# Nanobody edits against a plasmid stabilization protein

The target was a plasmid stabilization protein, or possibly one domain of it, from the Microgenomates group.

Target sequence: MTYQIFYVESVLEDIQRLDNVTKKRLKKKIEIYIKNPLRYASKLISPSLGTYRWRIGNYRVVFDLKDKQVIILKIKHRREIYR

Starting nanobody: QVQLVESGGGLVQAGGSLRLSCAVSGRTVNTLSMGWFRQAPGKEREFVAGIFRGIDFSYVADSAKGRFTISRDNAKNSVYLQMDSLKPEDTALYYCAAAGPRYRISLSSPSSFDYWGQGTQVTVSS

In silico complex, binder last:
Amino acid sequence: MTYQIFYVESVLEDIQRLDNVTKKRLKKKIEIYIKNPLRYASKLISPSLGTYRWRIGNYRVVFDLKDKQVIILKIKHRREIYR
Amino acid sequence: QVQLVESGGGLVQAGGSLRLSCAVSGRTVNTLSMGWFRQAPGKEREFVAGIFRGIDFSYVADSAKGRFTISRDNAKNSVYLQMDSLKPEDTALYYCAAAGPRYRISLSSPSSFDYWGQGTQVTVSS
């Protein structure tokens, strides 16, 4: 299975605010998870946040899945994800 | 108008190294997401490496991971592809690509990129 990953523009700002250790961990986990996105995902109860979530340490990566495309919508600390 | 000019290709023995350069004109390179793609004869163009505009966050294709590094040099308005531990399978025409700001972007998708260079040939002999 081959999935393409897309990032919405605001997520680039989310990434920029992370320290270098967190950026490296995020990158490594995303490279693994993209090979089977739903295996590592939880489905969100409130769809206004997005459809699915990956857990990477204290961070949450919210994404939608459409036609073999993973669309990253937010990358937030677990305590900030509800905003 | 954004223009991209690749350089640094050539013939190299397996295990060797090359550094490709992509000189960007028309826009400041930091305002563009940049990518390297390659195409061998009879094959489709494939993603090699990319870096997002404005941030130090990049991806390298699985086939090149641990061997290739993409970087951006704002002072020279360029991006580079450092290629180490080259293999005959890396033989291809290498293209630089650029994309301006947009709602969403995939570094690994050629359709995400608006501007393309003409390519520089890399040939790796055994």

The site combined a strand around target Y7 with a helical surface that included L12, I15 and K27. The binder's CDR3 ran along the strand, and its CDR2 lay mainly against the helices. Numbering is sequential along each chain, not an antibody scheme.

All structures and outcomes here were computed, not measured. Each trial edited the working design, the best so far, and was compared with it. Edits were discarded unless noted.

Trial 1. Predicted binding under Y59S, I105T and S106D was severely impaired. Binder Y59 had hydrogen-bonded to target Y7 and rested against Y7 and E31, while binder I105 and S106 had hydrogen-bonded to the strand's backbone. The variant could not be placed reliably. Losing the ring at 59 and making 105 polar may both have contributed.

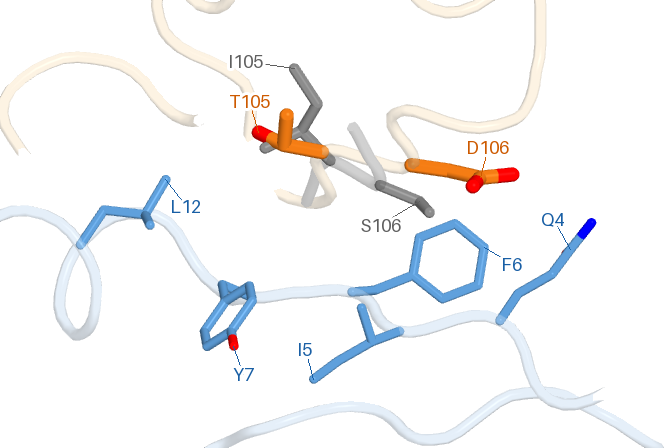
I105T and S106D near target I5, F6 and Y7, with old side chains gray, new ones orange and target residues blue. Each close-up shows one of several predicted models, with close polar atoms joined by dashes; a bond that most other predictions lack is treated as absent in the text.

Trial 2. I105V and S106W in CDR3 strongly disfavored modelled binding, leaving no dependable pose. Valine could in principle keep the backbone bond from 105 to target Y7. Tryptophan was the likelier problem, since it replaced a small serine lying close against target I5 and F6.

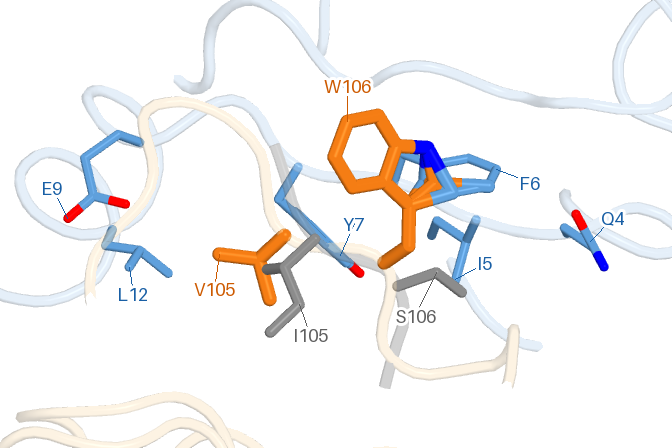
I105V and S106W near target I5, F6 and Y7.

Trial 3. With F57M, R104Y and S106W, the binder was expected to bind far less strongly. Binder F57 had covered target I15, K23, L26 and K27, and binder R104 had lain across F6 and V8 while hydrogen-bonding to Q69. No clear complex emerged, and the recurrence of S106W made the other edits hard to judge.

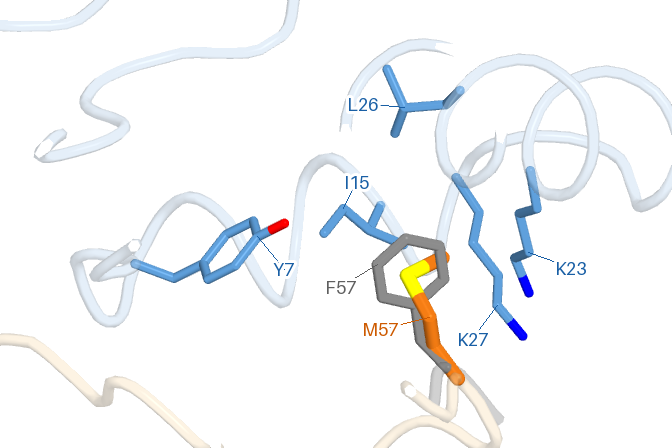
F57M laid onto the earlier pose, near target I15, K23, L26 and K27.

Trial 4. D56I, F57Y and R102Y gave what was probably a much worse binder, with an uncertain predicted pose. Binder D56 and R102 had only grazed target K23 and E9. Tyrosine at 57 may have brought a hydroxyl into a largely nonpolar contact, though this was not tested alone.

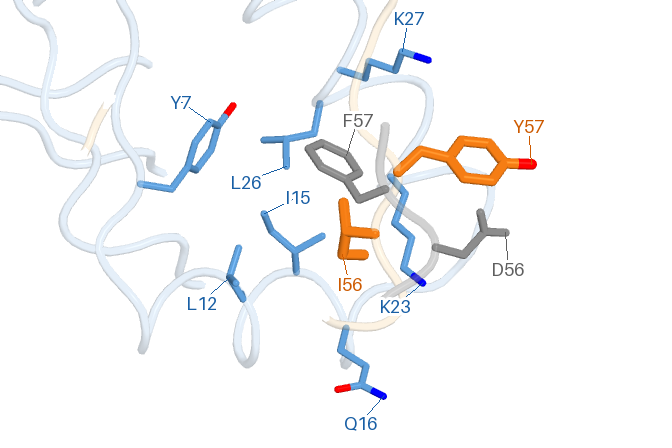
F57Y and D56I laid onto the earlier pose, near target I15, K23 and K27.

Trial 5. Per the model, binding after R102E, S106W and S109L moved sharply downward, and the placement became unreliable. Binder S109 had been only marginally in contact with target Q4. Glutamate at 102 could have repelled target E9, and tryptophan at 106 again may have crowded the strand.

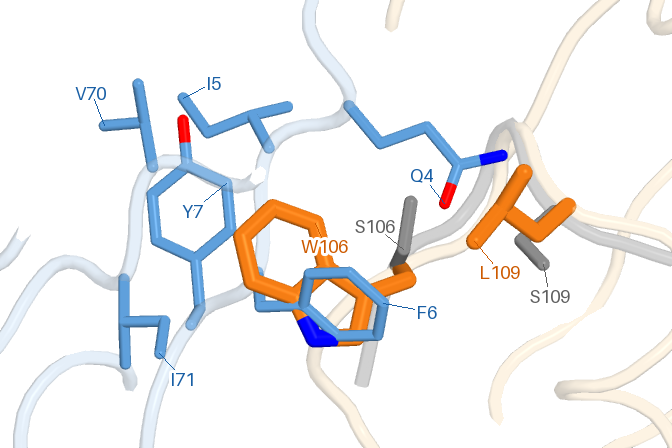
S106W and S109L laid onto the earlier pose, near target Q4, I5 and F6.

Trial 6. F52L, R102I and Y103N rendered the binder less sticky in the prediction. Binder L52 kept contact with target L12 but lost the phenylalanine's contact with Y7, a plausible cost that new packing of binder R53 on L12 did not offset. Binder N103 retained the backbone bond to target E9, which I102 still only brushed.

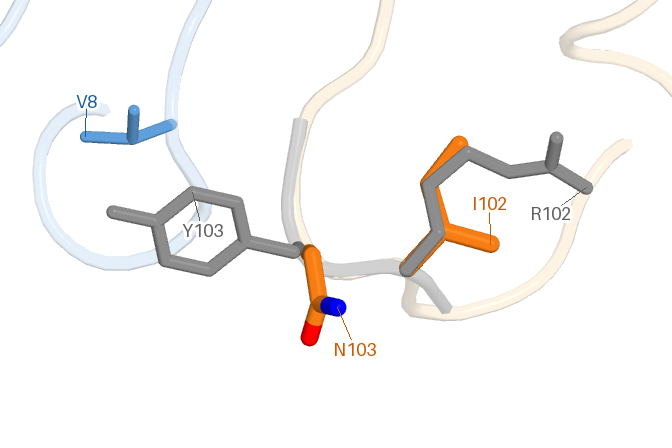
Y103N and R102I near target V8.

Trial 7. Computed binding under F52L and R102Y was heavily impaired, with no trustworthy pose. F52L had been compatible with a defined complex in trial 6, so suspicion fell on R102Y, also present in trial 4. The faint contact between binder R102 and target E9 did not explain such a loss.

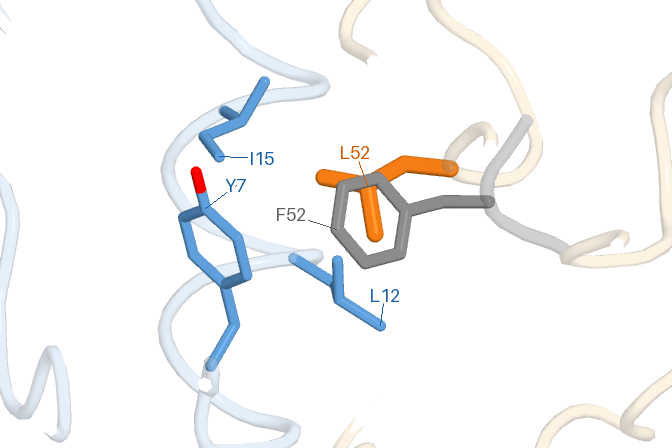
F52L near target Y7, L12 and I15.

Trial 8. F52I, D56E and Y103R strongly disfavored predicted binding, and the model settled on no placement. Isoleucine removed the ring that had spanned target Y7 and L12. Binder Y103 had bonded to target E9 through its backbone, so any harm from arginine may have been indirect.

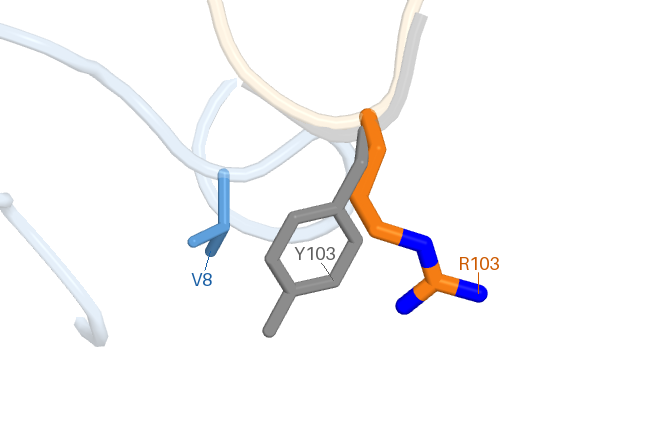
Y103R near target V8.

Trial 9. With I55V, S106N and F113Y, the binder was expected to bind more strongly, and this became the working design. Binder V55 kept target I15 and Q16 but released L12. Binder N106 gave up serine's hydrogen bond to target I5 and nestled against I5 and F6. Binder F57 gained target Y7 and lost L26, while 113 stayed without lasting contact. A subtly better fit was possible, but no single edit could be credited.

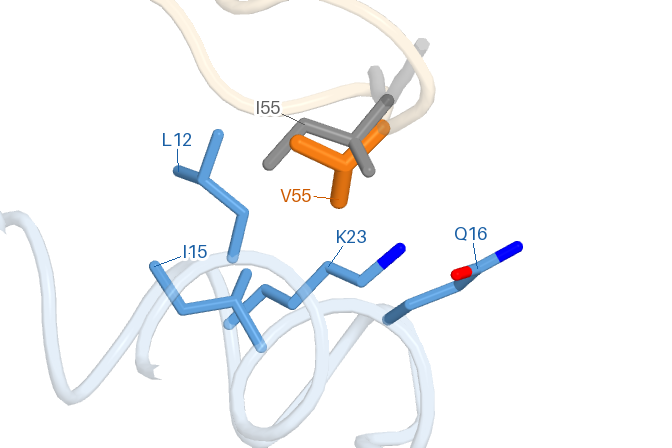
I55V near target L12, I15 and Q16.

Trial 10. S58G and R104H made for a much worse predicted binder, with no convincing pose. Glycine may have loosened the backbone that hydrogen-bonded to target K27. Histidine probably lacked arginine's reach across target F6 and V8 to Q69.

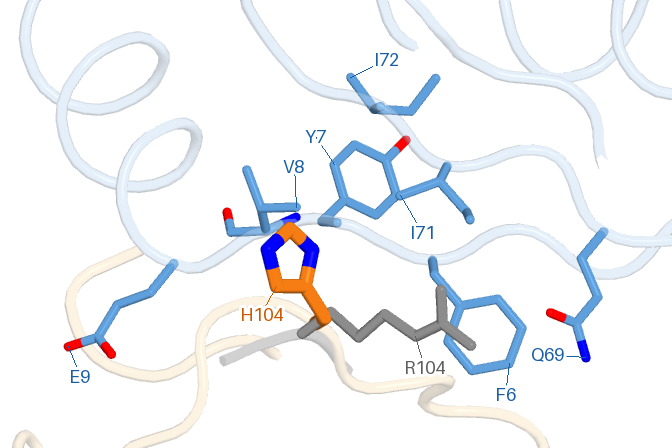
R104H laid onto the earlier pose, near target F6, V8 and Q69.

Trial 11. Modelled binding after F57D, S58L and Y59K fell steeply, and the complex was left undefined. Charges replaced the binder rings that had covered target Y7, I15, K23, K27 and E31. Although opposite charges lay nearby, the lost nonpolar packing probably mattered more.

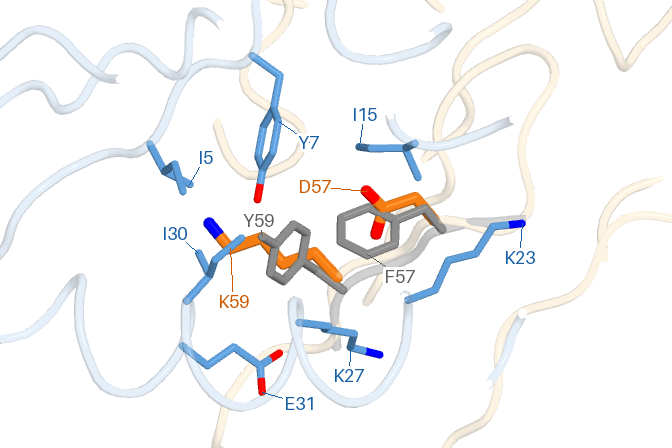
F57D and Y59K laid onto the earlier pose, near target Y7, I15, K27 and E31.

Trial 12. R53L and I105Q left the binder far less sticky in the model, without a reliable placement. Leucine could not form the salt bridge that binder R53 had made with target E9. Glutamine may also have been less suited than isoleucine to holding the backbone paired with target Y7.

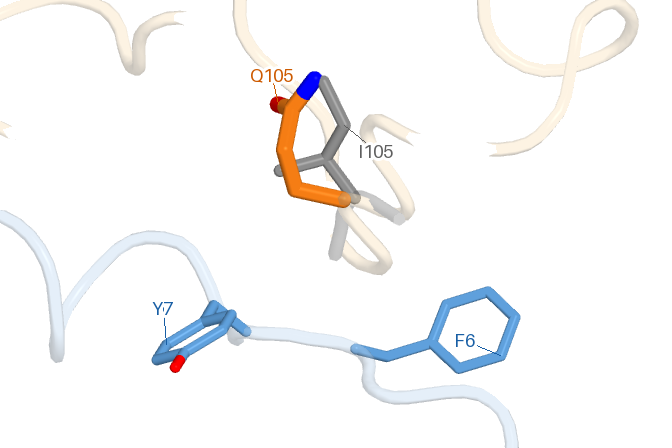
I105Q laid onto the earlier pose, near target F6 and Y7.

Trial 13. Predicted binding under D56Y, F57Y and N106S was greatly impaired, and the pose was uncertain. Serine at 106 had supported the starting complex, which pointed toward the CDR2 edits. Binder 56 had been peripheral, whereas 57 again brought a hydroxyl toward target I15 and its neighbors.

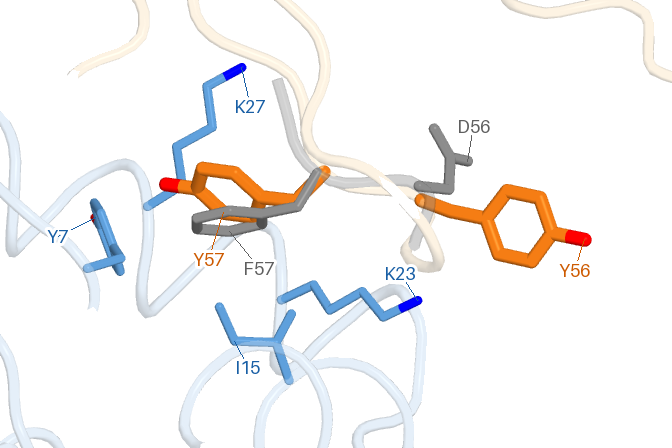
F57Y and D56Y laid onto the earlier pose, near target I15, K23 and K27.

Trial 14. Y59R, Y103W and N106E markedly disfavored computed binding, yielding no credible pose. Arginine removed the ring lying against target Y7 and E31, and tryptophan added bulk beside the backbone bond to E9. Glutamate put a charge next to nonpolar target I5 and F6. Any of these could have been responsible.

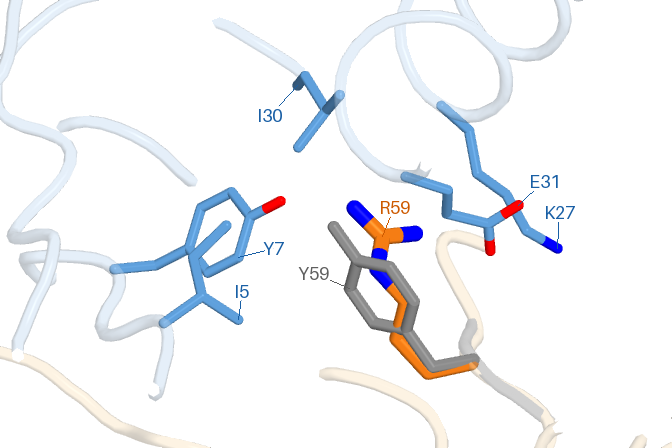
Y59R laid onto the earlier pose, near target Y7, K27 and E31.

Trial 15. With F57M and Y59F, the binder was predicted to bind more strongly, and both edits entered the working design. Binder F59 lost tyrosine's contacts with target Y7, including the hydrogen bond, but lay against K27, I30 and E31. Binder M57 kept target I15 and K23, exchanging Y7 and K27 for L26, and V55 regained L12. The helical surface appeared to favor nonpolar coverage over that hydrogen bond.

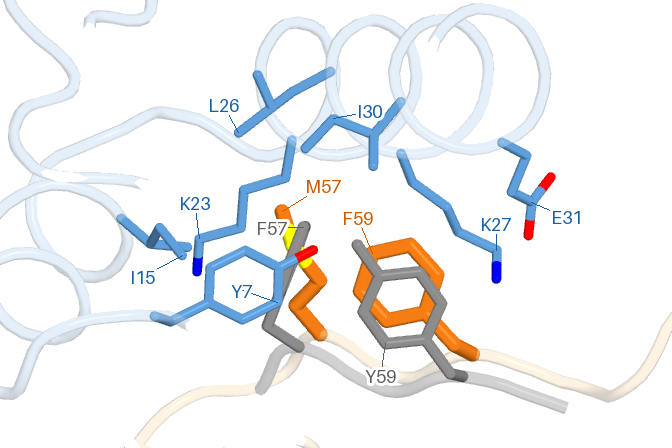
Y59F and F57M near target I15, L26, K27, I30 and E31.

Trial 16. M57F, S111A and S112T produced a better predicted binder and were carried forward. The restored binder F57 added target K27 to I15, K23 and L26, while V55 lost L12. Binder 111 and 112 had no persistent target contact before or after. The broader ring may have helped, but an indirect effect through CDR3 was also possible.

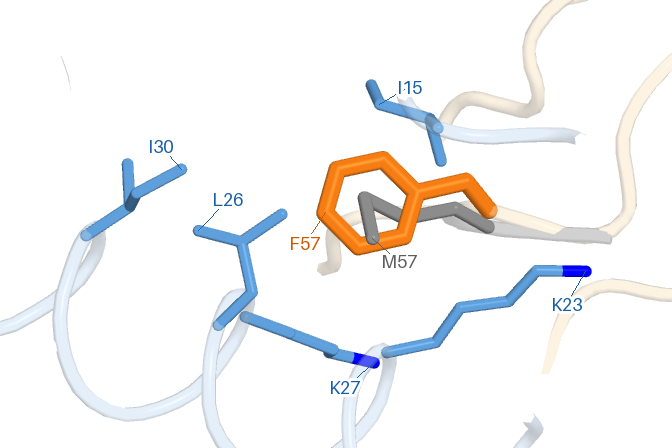
M57F near target I15, K23, L26 and K27.

Trial 17. Per the model, binding after F52E, R53Y and G54Y dropped sharply, with no well-defined complex. The edits removed the ring against target Y7 and L12 and the salt bridge to E9. They also put a bulky residue where a flexible glycine had skimmed target Q16.

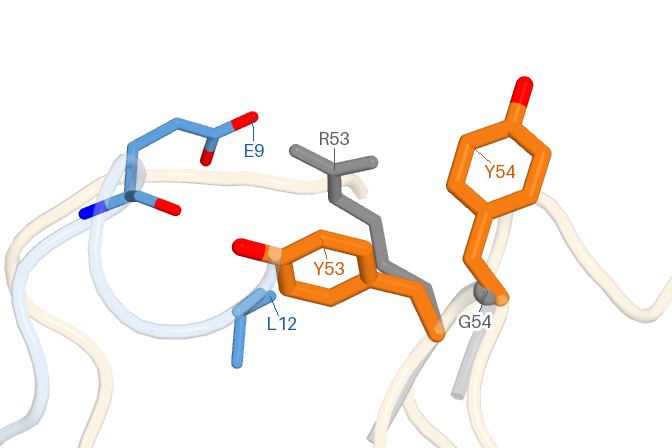
G54Y and R53Y laid onto the earlier pose, near target E9 and L12.

The best design came from trial 16 and carried I55V, Y59F, S106N, S111A, S112T and F113Y. Its predicted binding was far better than the starting design's, with a confidently modelled interface.

Final sequence: QVQLVESGGGLVQAGGSLRLSCAVSGRTVNTLSMGWFRQAPGKEREFVAGIFRGVDFSFVADSAKGRFTISRDNAKNSVYLQMDSLKPEDTALYYCAAAGPRYRINLSSPATYDYWGQGTQVTVSS

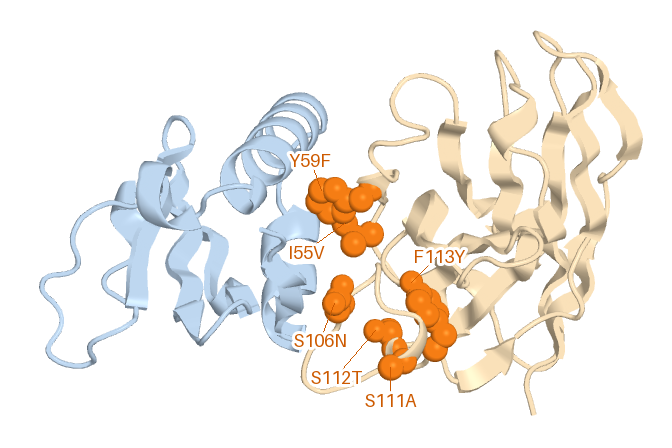
The final complex, with the target pale blue, the binder pale orange and side chains changed from the start as orange spheres.

The predictions favored nonpolar CDR2 side chains against the helical surface and target Y7. Binder F52 covered Y7 and L12, V55 covered I15 and Q16, F57 covered I15, K23, L26 and K27, and F59 covered Y7, K27, I30 and E31. Methionine was also accommodated at 57. Binder R53, D62 and K65 formed salt bridges with target E9, K35 and E31, respectively, and the S58 backbone bonded to K27.

Along the strand, the predictions favored backbone pairing of binder Y103 and I105 with target E9 and Y7, the long R104 across F6, V8 and I71, and a compact, neutral residue such as asparagine at 106. They disfavored variants with tryptophan or an acid at 106, tyrosine at 57 or 102, charges at 57 or 59, or any tested replacement of F52, R53, R104 or I105. Because edits always came in groups, these preferences remained inferences.